Mutating a nanobody against Tle3

The target is a T6SS effector phospholipase Tle3 domain-containing protein from Gammaproteobacteria, possibly just one domain of it.

Target sequence: LFLWLHIQHMNPTNDRQVYACPPRPYYVVAALRLAKLVAAIRSKQADVPVTIVCHSQGNMIGMAAAFLGDQLDPVTDAAGKTGRCVADNYVLC

Starting nanobody, numbered sequentially along the chain: EVQLVESGGGLVQAGESLRLSCAASGSVIKNNNIGWYRQPPGKQREGVAAITPSRILFYAESVKGRFAISKANAKNTVYLQMNSLRPEDTAVYYCKVDRDGINYWGQGTQVTVSS

Folding the sequences together gives this model.
Amino acid sequence: LFLWLHIQHMNPTNDRQVYACPPRPYYVVAALRLAKLVAAIRSKQADVPVTIVCHSQGNMIGMAAAFLGDQLDPVTDAAGKTGRCVADNYVLC
Amino acid sequence: EVQLVESGGGLVQAGESLRLSCAASGSVIKNNNIGWYRQPPGKQREGVAAITPSRILFYAESVKGRFAISKANAKNTVYLQMNSLRPEDTAVYYCKVDRDGINYWGQGTQVTVSS
Repeated sequence: LFLWLHIQHMNPTNDRQVYACPPRPYYVVAALRLAKLVAAIRSKQADVPVTIVCHSQGNMIGMAAAFLGDQLDPVTDAAGKTGRCVADNYVLC
Repeated sequence: EVQLVESGGGLVQAGESLRLSCAASGSVIKNNNIGWYRQPPGKQREGVAAITPSRILFYAESVKGRFAISKANAKNTVYLQMNSLRPEDTAVYYCKVDRDGINYWGQGTQVTVSS
């Protein structure tokens, strides 16, 4: 739920309609922040089910976060369980 | 060169299940992103589900919780388990491999869900 609010603050402006997509640096930063958020969740409990729901241009951010997170080292929780920095499912709306 | 062959389509009643298979030539399923797409009658082709080499899963909202994508690397095959089928799931289903920036498509398999 809080991931949904975070993604919604990353809307493009009307001034970028001439360009078919958002600027690359902006959306790479958002994607990395989302991947690190999953890592933070898993550092508390590595096996917790996580589903990320993406909407509109957030689909690109969610997909980028999945691929970036997959390249990060797994995190370990206090119980010694490891988890990848990716959600279990990504739903694209 | 990549060849993809879908199978498992057919006519079923609403609420029933089907399992689609996509058999690929070579070892393309292990190392590449694979997806299922569908084209409903009179509509544009749309994404349904996708799986990465490391088994990251993507789903369209309309199928989440009802469909499940999976793969068997040893059989070079990708699957789509379709449960709780609805008439709006009626479409030609295609598998697609994205290899080195080139999209390879299967011929499609027809799924028809009657009420």

All structures and outcomes here are computed predictions, and real binding may differ.

Q: Is Pro53 to Tyr predicted to make a better or a worse binder?

A: A better one, and Tyr53 is kept. In the binder's CDR2, proline makes no lasting contact, while tyrosine grazes the target's Asp70. Binder Ser54 also loses a hydrogen bond to target Arg84, so the contacts do not readily explain the gain.

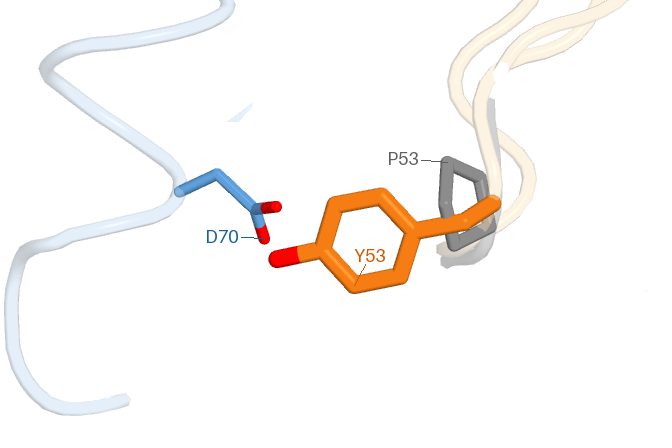
Pro53 to Tyr near target Asp70, overlaid on the new pose, with the old side chain gray, the new one orange and target residues blue. Each close-up shows one of several predicted models, with close polar atoms joined by dashes; only those that persist from model to model count as bonds in the text.

Q: Is the nanobody expected to bind better with Tyr59 to Arg and Gly101 to Phe?

A: No, far worse, and both are dropped. The variant has no reliable pose. Tyr59 in CDR2 rests against target Asn89 and forms backbone hydrogen bonds with Tyr90 and Leu92, pairing with a target strand. Gly101 in CDR3 has no stable contact. Arginine may unsettle the pairing, but either mutation could be responsible.

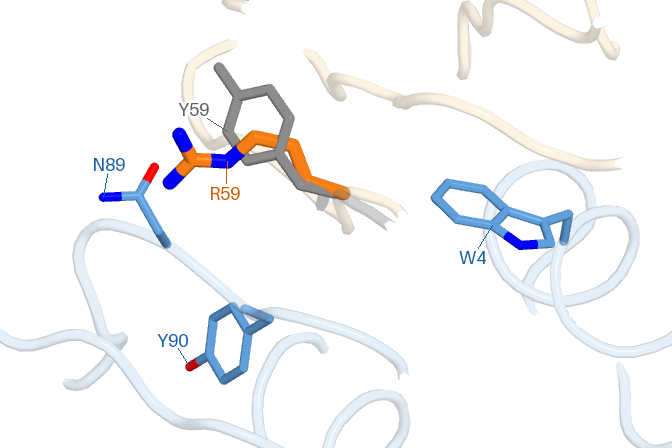
Tyr59 to Arg, overlaid on the earlier pose, with target Trp4, Asn89 and Tyr90.

Q: Is the variant with Lys96 to Val and Gly101 to Pro a stronger binder in the prediction?

A: No, it is much weaker, cannot be placed with confidence and is discarded. Neither CDR3 position holds onto the target beforehand, so lost contacts are no explanation. Proline in place of flexible glycine might distort the loop.

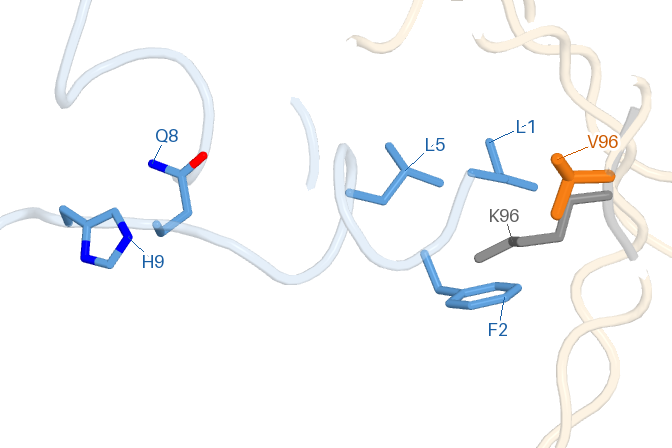
Lys96 to Val with target Leu5, Gln8 and His9.

Q: Do Tyr53 to Pro and Ile56 to Val make the modelled binder better or worse?

A: Far worse, with no convincing pose, so neither stays. The first mutation restores the original proline, giving up a light touch on target Asp70. Ile56, also in CDR2, packs against target Ala66, Asp70, Val86 and Tyr90. This variant differs from the starting design only by Val56, suggesting that valine is too short to fill that space.

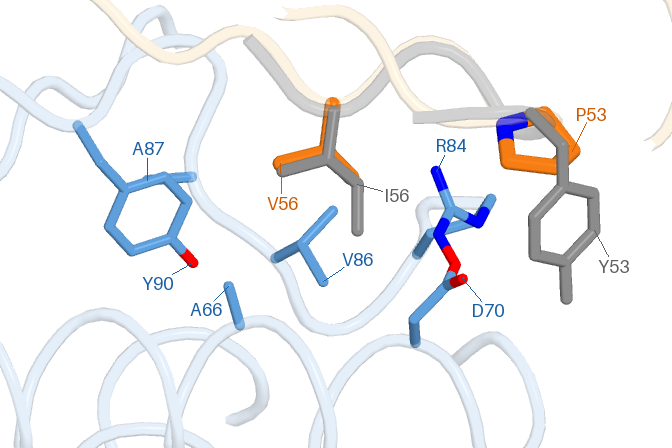
Ile56 to Val and Tyr53 to Pro with target Ala66, Asp70, Val86 and Tyr90.

Q: Does predicted binding improve with Tyr53 to Arg, Phe58 to Tyr and Lys96 to Val?

A: No, it falls sharply, the pose becomes uncertain and all three are rejected. Binder Tyr53 only brushes the target and Lys96 has no steady partner, but Phe58 in CDR2 lies against target Met63, Ala66, Tyr90 and Leu92. An added hydroxyl may suit that largely hydrophobic patch poorly, though it is not tested alone.

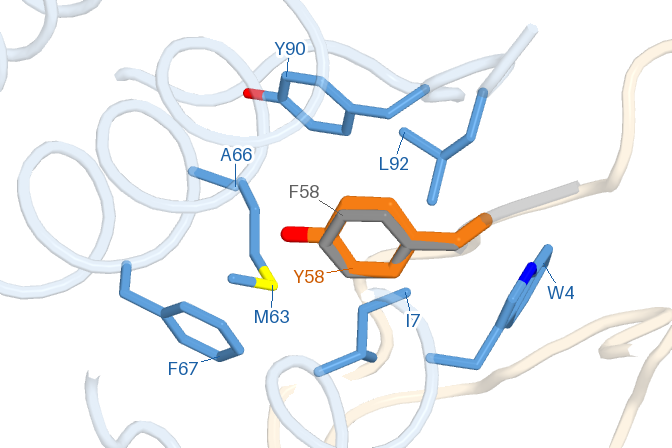
Phe58 to Tyr, overlaid on the earlier pose, with target Met63, Ala66, Tyr90 and Leu92.

Q: Is the Tyr59 to Asp variant predicted to be a stronger binder?

A: No, far weaker, and Tyr59 stays. This mutation alone leaves no trustworthy pose. Although the binder's hydrogen bonds to target Tyr90 and Leu92 use the backbone, the side chain evidently matters. Aspartate cannot cover target Asn89 as a ring does, and it tends to favor strands less.

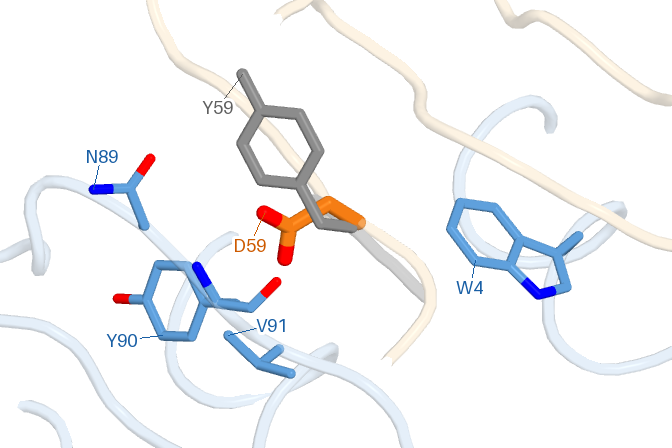
Tyr59 to Asp, overlaid on the earlier pose, with target Asn89, Tyr90 and Val91.

Q: Would you expect a better or a worse binder from Ser54 to Leu and Lys96 to Leu?

A: A far worse one is predicted, with no settled pose, and both are dropped. Ser54 in CDR2 hydrogen bonds to target Asp70 and, through the backbone, to Arg84. Leucine's side chain has nothing to offer a carboxylate. Binder Lys96 has no steady contact to lose, but its mutation may contribute too.

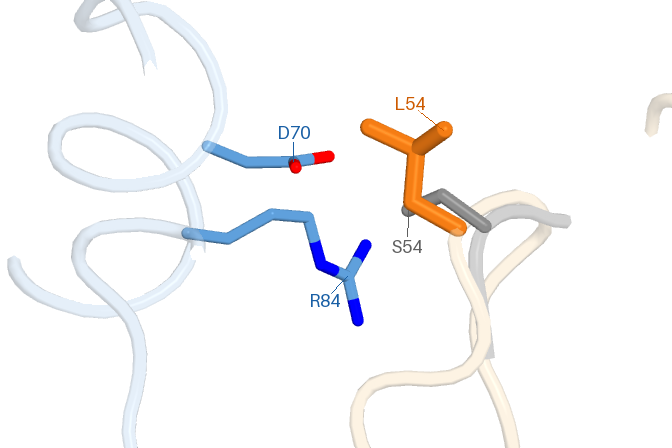
Ser54 to Leu, overlaid on the earlier pose, with target Asp70 and Arg84.

Q: Does the nanobody bind better in the prediction with Ala50 to Thr?

A: No, much worse, so alanine remains. Ala50 in CDR2 makes no consistent target contact, yet threonine leaves the complex without a dependable pose. The contacts do not say why; perhaps a branched, polar side chain fits badly here.

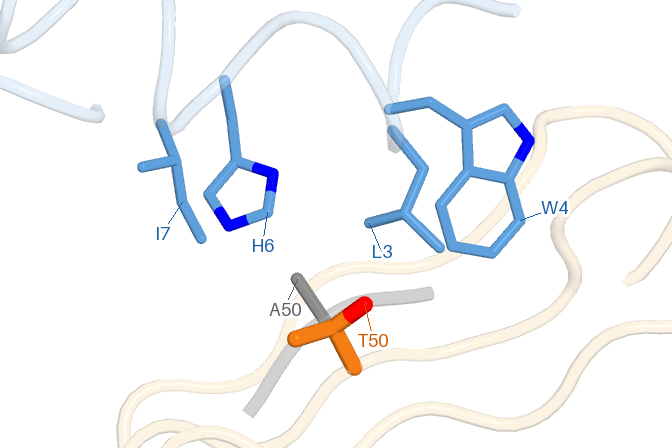
Ala50 to Thr with target Trp4, His6 and Ile7.

Q: Is the variant with Gly35 to Val and Asp98 to Asn a stronger predicted binder?

A: Yes, stronger, and both join Tyr53 in the best design so far. Neither original residue has a lasting contact. Val35 in CDR1 now packs against target Trp4 and Gln8, while Asn98 in CDR3 lightly touches Gln8, His9 and Asn11. Elsewhere, binder Asn33 gains a hydrogen bond to the backbone of target Ile7, binder Ala50 meets Ile7, and binder Tyr53 meets target Pro12. Together the mutations appear to engage the target's N-terminal helix, with valine supplying nonpolar surface that glycine lacks, but their shares cannot be separated.

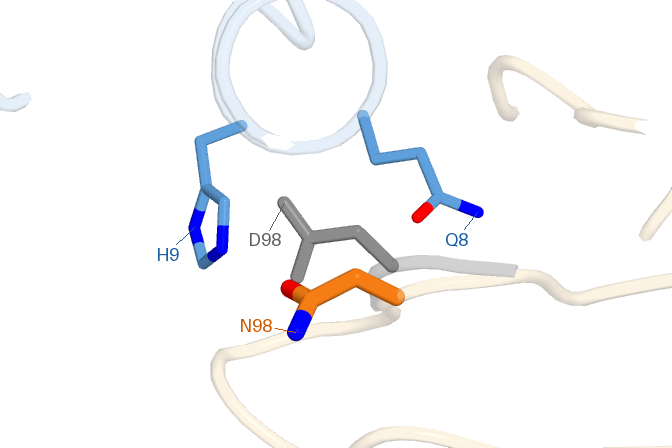
Asp98 to Asn with target Gln8 and His9.

Q: Does Arg55 to Ile make the computed binder better or worse?

A: Far worse, with no credible pose, and Arg55 stays. This CDR2 residue only skims target Arg84, which hardly accounts for so large a loss. Branched isoleucine may be a poor fit for the loop's shape.

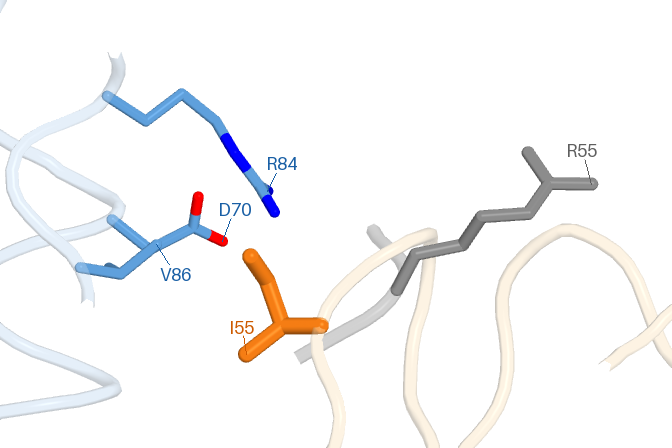
Arg55 to Ile, overlaid on the earlier pose, with target Asp70, Arg84 and Val86.

Q: Is binding expected to improve with Asn32 to Thr and Ser54 to Trp?

A: No, it is much worse, the placement is unreliable and neither is kept. Asn32 in CDR1 hydrogen bonds to target Asn11, and binder Ser54 to target Asp70 and Arg84. Threonine may not reach its partner, and tryptophan, like leucine, puts a mostly hydrophobic group beside Asp70. Either could do the damage.

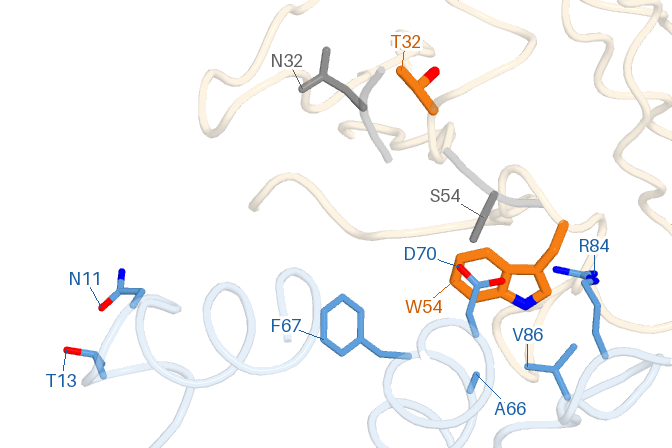
Ser54 to Trp and Asn32 to Thr with target Asn11, Asp70 and Arg84.

Q: Is the variant with Asn33 to Ala, Phe58 to Leu and Val97 to Ile modelled as a stronger binder?

A: No, it is far weaker, lacks a clear pose and is set aside. Binder Phe58 now touches target Trp4, Ile7 and Phe67 as well as its earlier partners, and leucine probably cannot span them all. Alanine also removes the amide of binder Asn33, which bonds to the backbone of target Ile7. Val97 in CDR3 merely grazes target Gln8. No single cause is isolated.

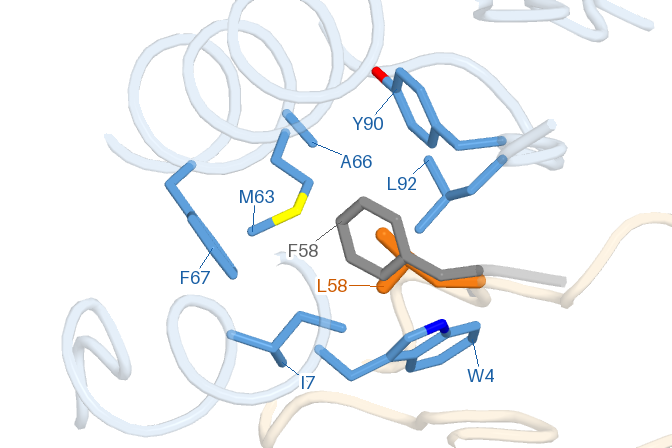
Phe58 to Leu with target Trp4, Ile7, Met63, Phe67 and Leu92.

Q: Do Leu57 to Ile, Phe58 to His and Asn98 to Arg give a better or a worse predicted binder?

A: A much worse one, which cannot be positioned reliably, so all are dropped. Leu57 in CDR2 leans on target Asn89 and pairs its backbone with Tyr90, while binder Asn98 has only faint contacts around target His9. A smaller, polar histidine in the hydrophobic site of binder Phe58 is a plausible but unproven cause.

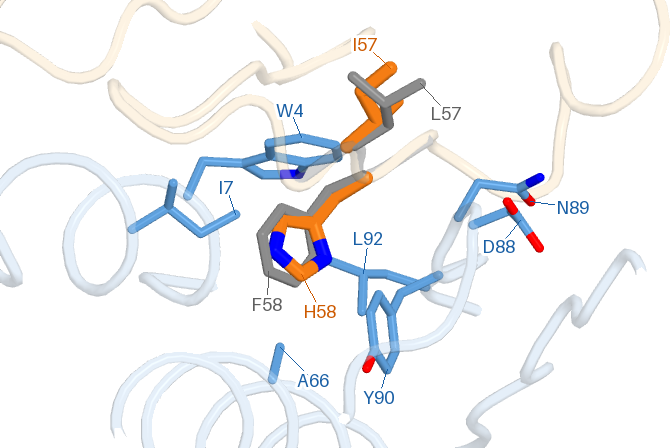
Phe58 to His and Leu57 to Ile, overlaid on the earlier pose, with target Trp4, Asn89, Tyr90 and Leu92.

Q: Does the nanobody bind better in the model with Ser54 to Arg, Ile56 to Leu and Lys96 to Ser?

A: Yes, better, and all three enter the best design so far. Binder Arg54 replaces serine's hydrogen bond to target Asp70 with packing and a salt bridge. It keeps the backbone bond to target Arg84, though the two positive charges sit close. Binder Leu56 retains target Ala66, Asp70 and Val86, and trades Tyr90 for Phe67. Binder Lys96 has by now come to pack against and hydrogen bond with target Gln8; Ser96 keeps a hydrogen bond, and Asn103 in CDR3 adds another. The salt bridge and the extra room around Gln8 may both help, but the credit belongs to the set.

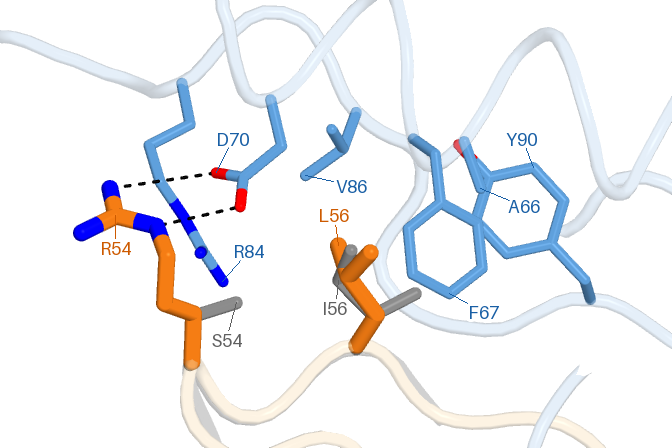
Ile56 to Leu and Ser54 to Arg with target Ala66, Phe67, Asp70, Arg84 and Val86.

Q: Is the variant with Asn33 to Met and Leu56 to Trp expected to be a stronger binder?

A: No, far weaker, with no dependable pose, and both are rejected. Binder Asn33 rests on target Gln8 and hydrogen bonds to the backbone of Ile7 and Met10, a role methionine suits poorly. Tryptophan may also overfill the space that binder Leu56 occupies between target Ala66, Phe67, Asp70 and Val86.

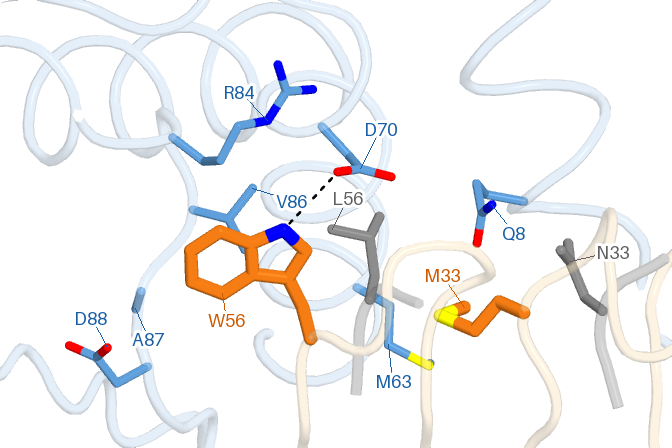
Leu56 to Trp and Asn33 to Met with target Gln8, Asp70 and Val86.

Q: Are Asn32 to Asp, Phe58 to Tyr and Tyr59 to Asn predicted to make the binder better or worse?

A: Much worse; no firm pose emerges and none is kept. Binder Asn32 no longer has a steady contact, so suspicion falls on CDR2. The variant again adds a hydroxyl to the hydrophobic site at binder position 58, and it removes the ring lying on target Asn89.

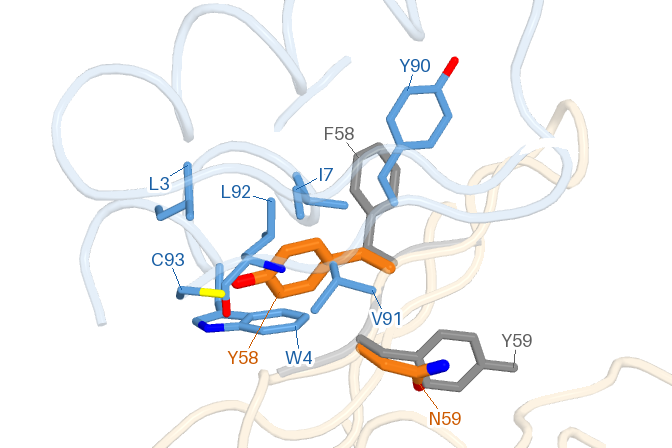
Phe58 to Tyr and Tyr59 to Asn, overlaid on the earlier pose, with target Trp4, Ile7, Tyr90 and Leu92.

Q: Does computed binding improve with Tyr59 to Phe and Asn98 to Thr?

A: No, it is about the same, so the best design so far is unchanged. Binder Phe59 preserves the packing on target Asn89 and the backbone bonds to Tyr90 and Leu92, suggesting that the ring matters more than the hydroxyl. Binder Thr98 still packs against target Gln8 and His9, but its hydrogen bond goes to Gln8 instead of His9. Binder Asn103 loses its bond to Gln8.

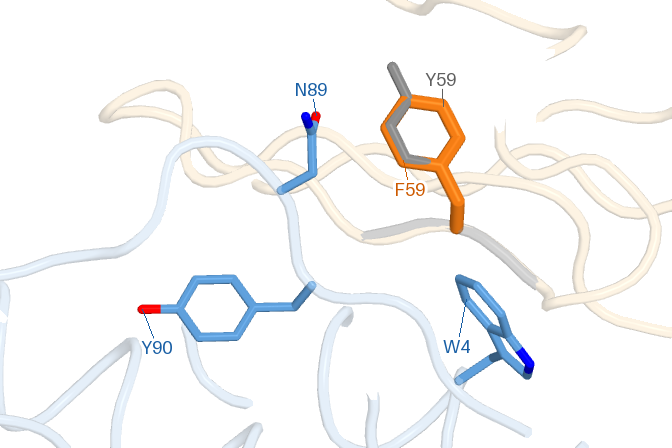
Tyr59 to Phe with target Trp4, Asn89 and Tyr90.

Q: Is the variant with Asn33 to Tyr and Phe58 to Ile a stronger binder by prediction?

A: No, it is far weaker, has no reliable pose and is discarded. Bulky tyrosine probably cannot reproduce the bonds from binder Asn33 to the backbone of target Ile7 and Met10. Isoleucine lacks the broad face with which binder Phe58 covers its hydrophobic patch. Either loss might be enough.

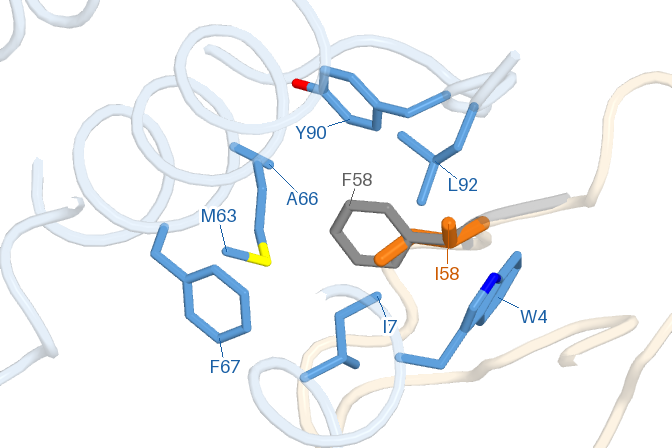
Phe58 to Ile, overlaid on the earlier pose, with target Trp4, Ile7, Met63, Phe67 and Leu92.

The best design overall carries Gly35 to Val, Pro53 to Tyr, Ser54 to Arg, Ile56 to Leu, Lys96 to Ser and Asp98 to Asn. It is predicted to bind far better than the starting nanobody, with a confidently modelled interface.

Final sequence: EVQLVESGGGLVQAGESLRLSCAASGSVIKNNNIVWYRQPPGKQREGVAAITYRRLLFYAESVKGRFAISKANAKNTVYLQMNSLRPEDTAVYYCSVNRDGINYWGQGTQVTVSS

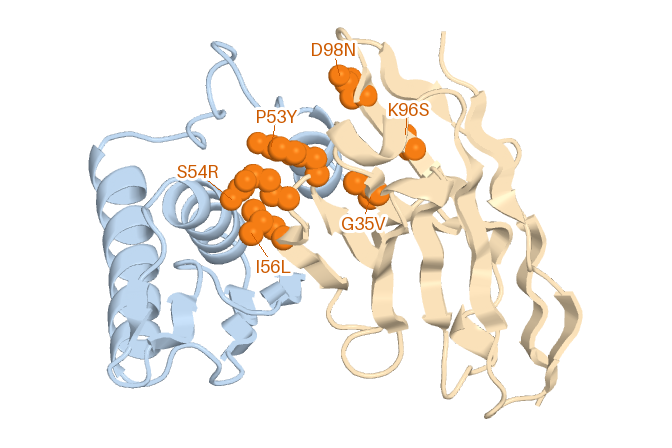
The whole final complex, with the target pale blue, the binder pale orange and the side chains that differ from the start as orange spheres.

For this target, the predictions favor a binder whose CDR2 pairs with the strand at target Tyr90 and Leu92, using the backbone of binder positions 57, 59 and 61. Position 59 does best with an aromatic ring against target Asn89. Binder Phe58 covers the hydrophobic patch around target Trp4, Ile7, Met63 and Phe67, and every variant replacing it fares badly, though always with other mutations. Binder position 56 suits leucine or isoleucine, and position 54 a hydrogen bond donor for target Asp70, with arginine in the best design.

Along the target's N-terminal helix, the predictions favor binder Val35 against Trp4, Asn33 bonding to the target backbone, and small polar side chains at 96 and 98 around Gln8 and His9. Tyrosine is preferred to proline at binder position 53. The clearest mutations to avoid, each harmful alone, are Tyr59 to Asp, Ala50 to Thr and Arg55 to Ile. Evidence from combined mutations also argues against hydrophobic residues at binder positions 54 and 96, valine or tryptophan at 56, and replacing Asn33 or Gly101.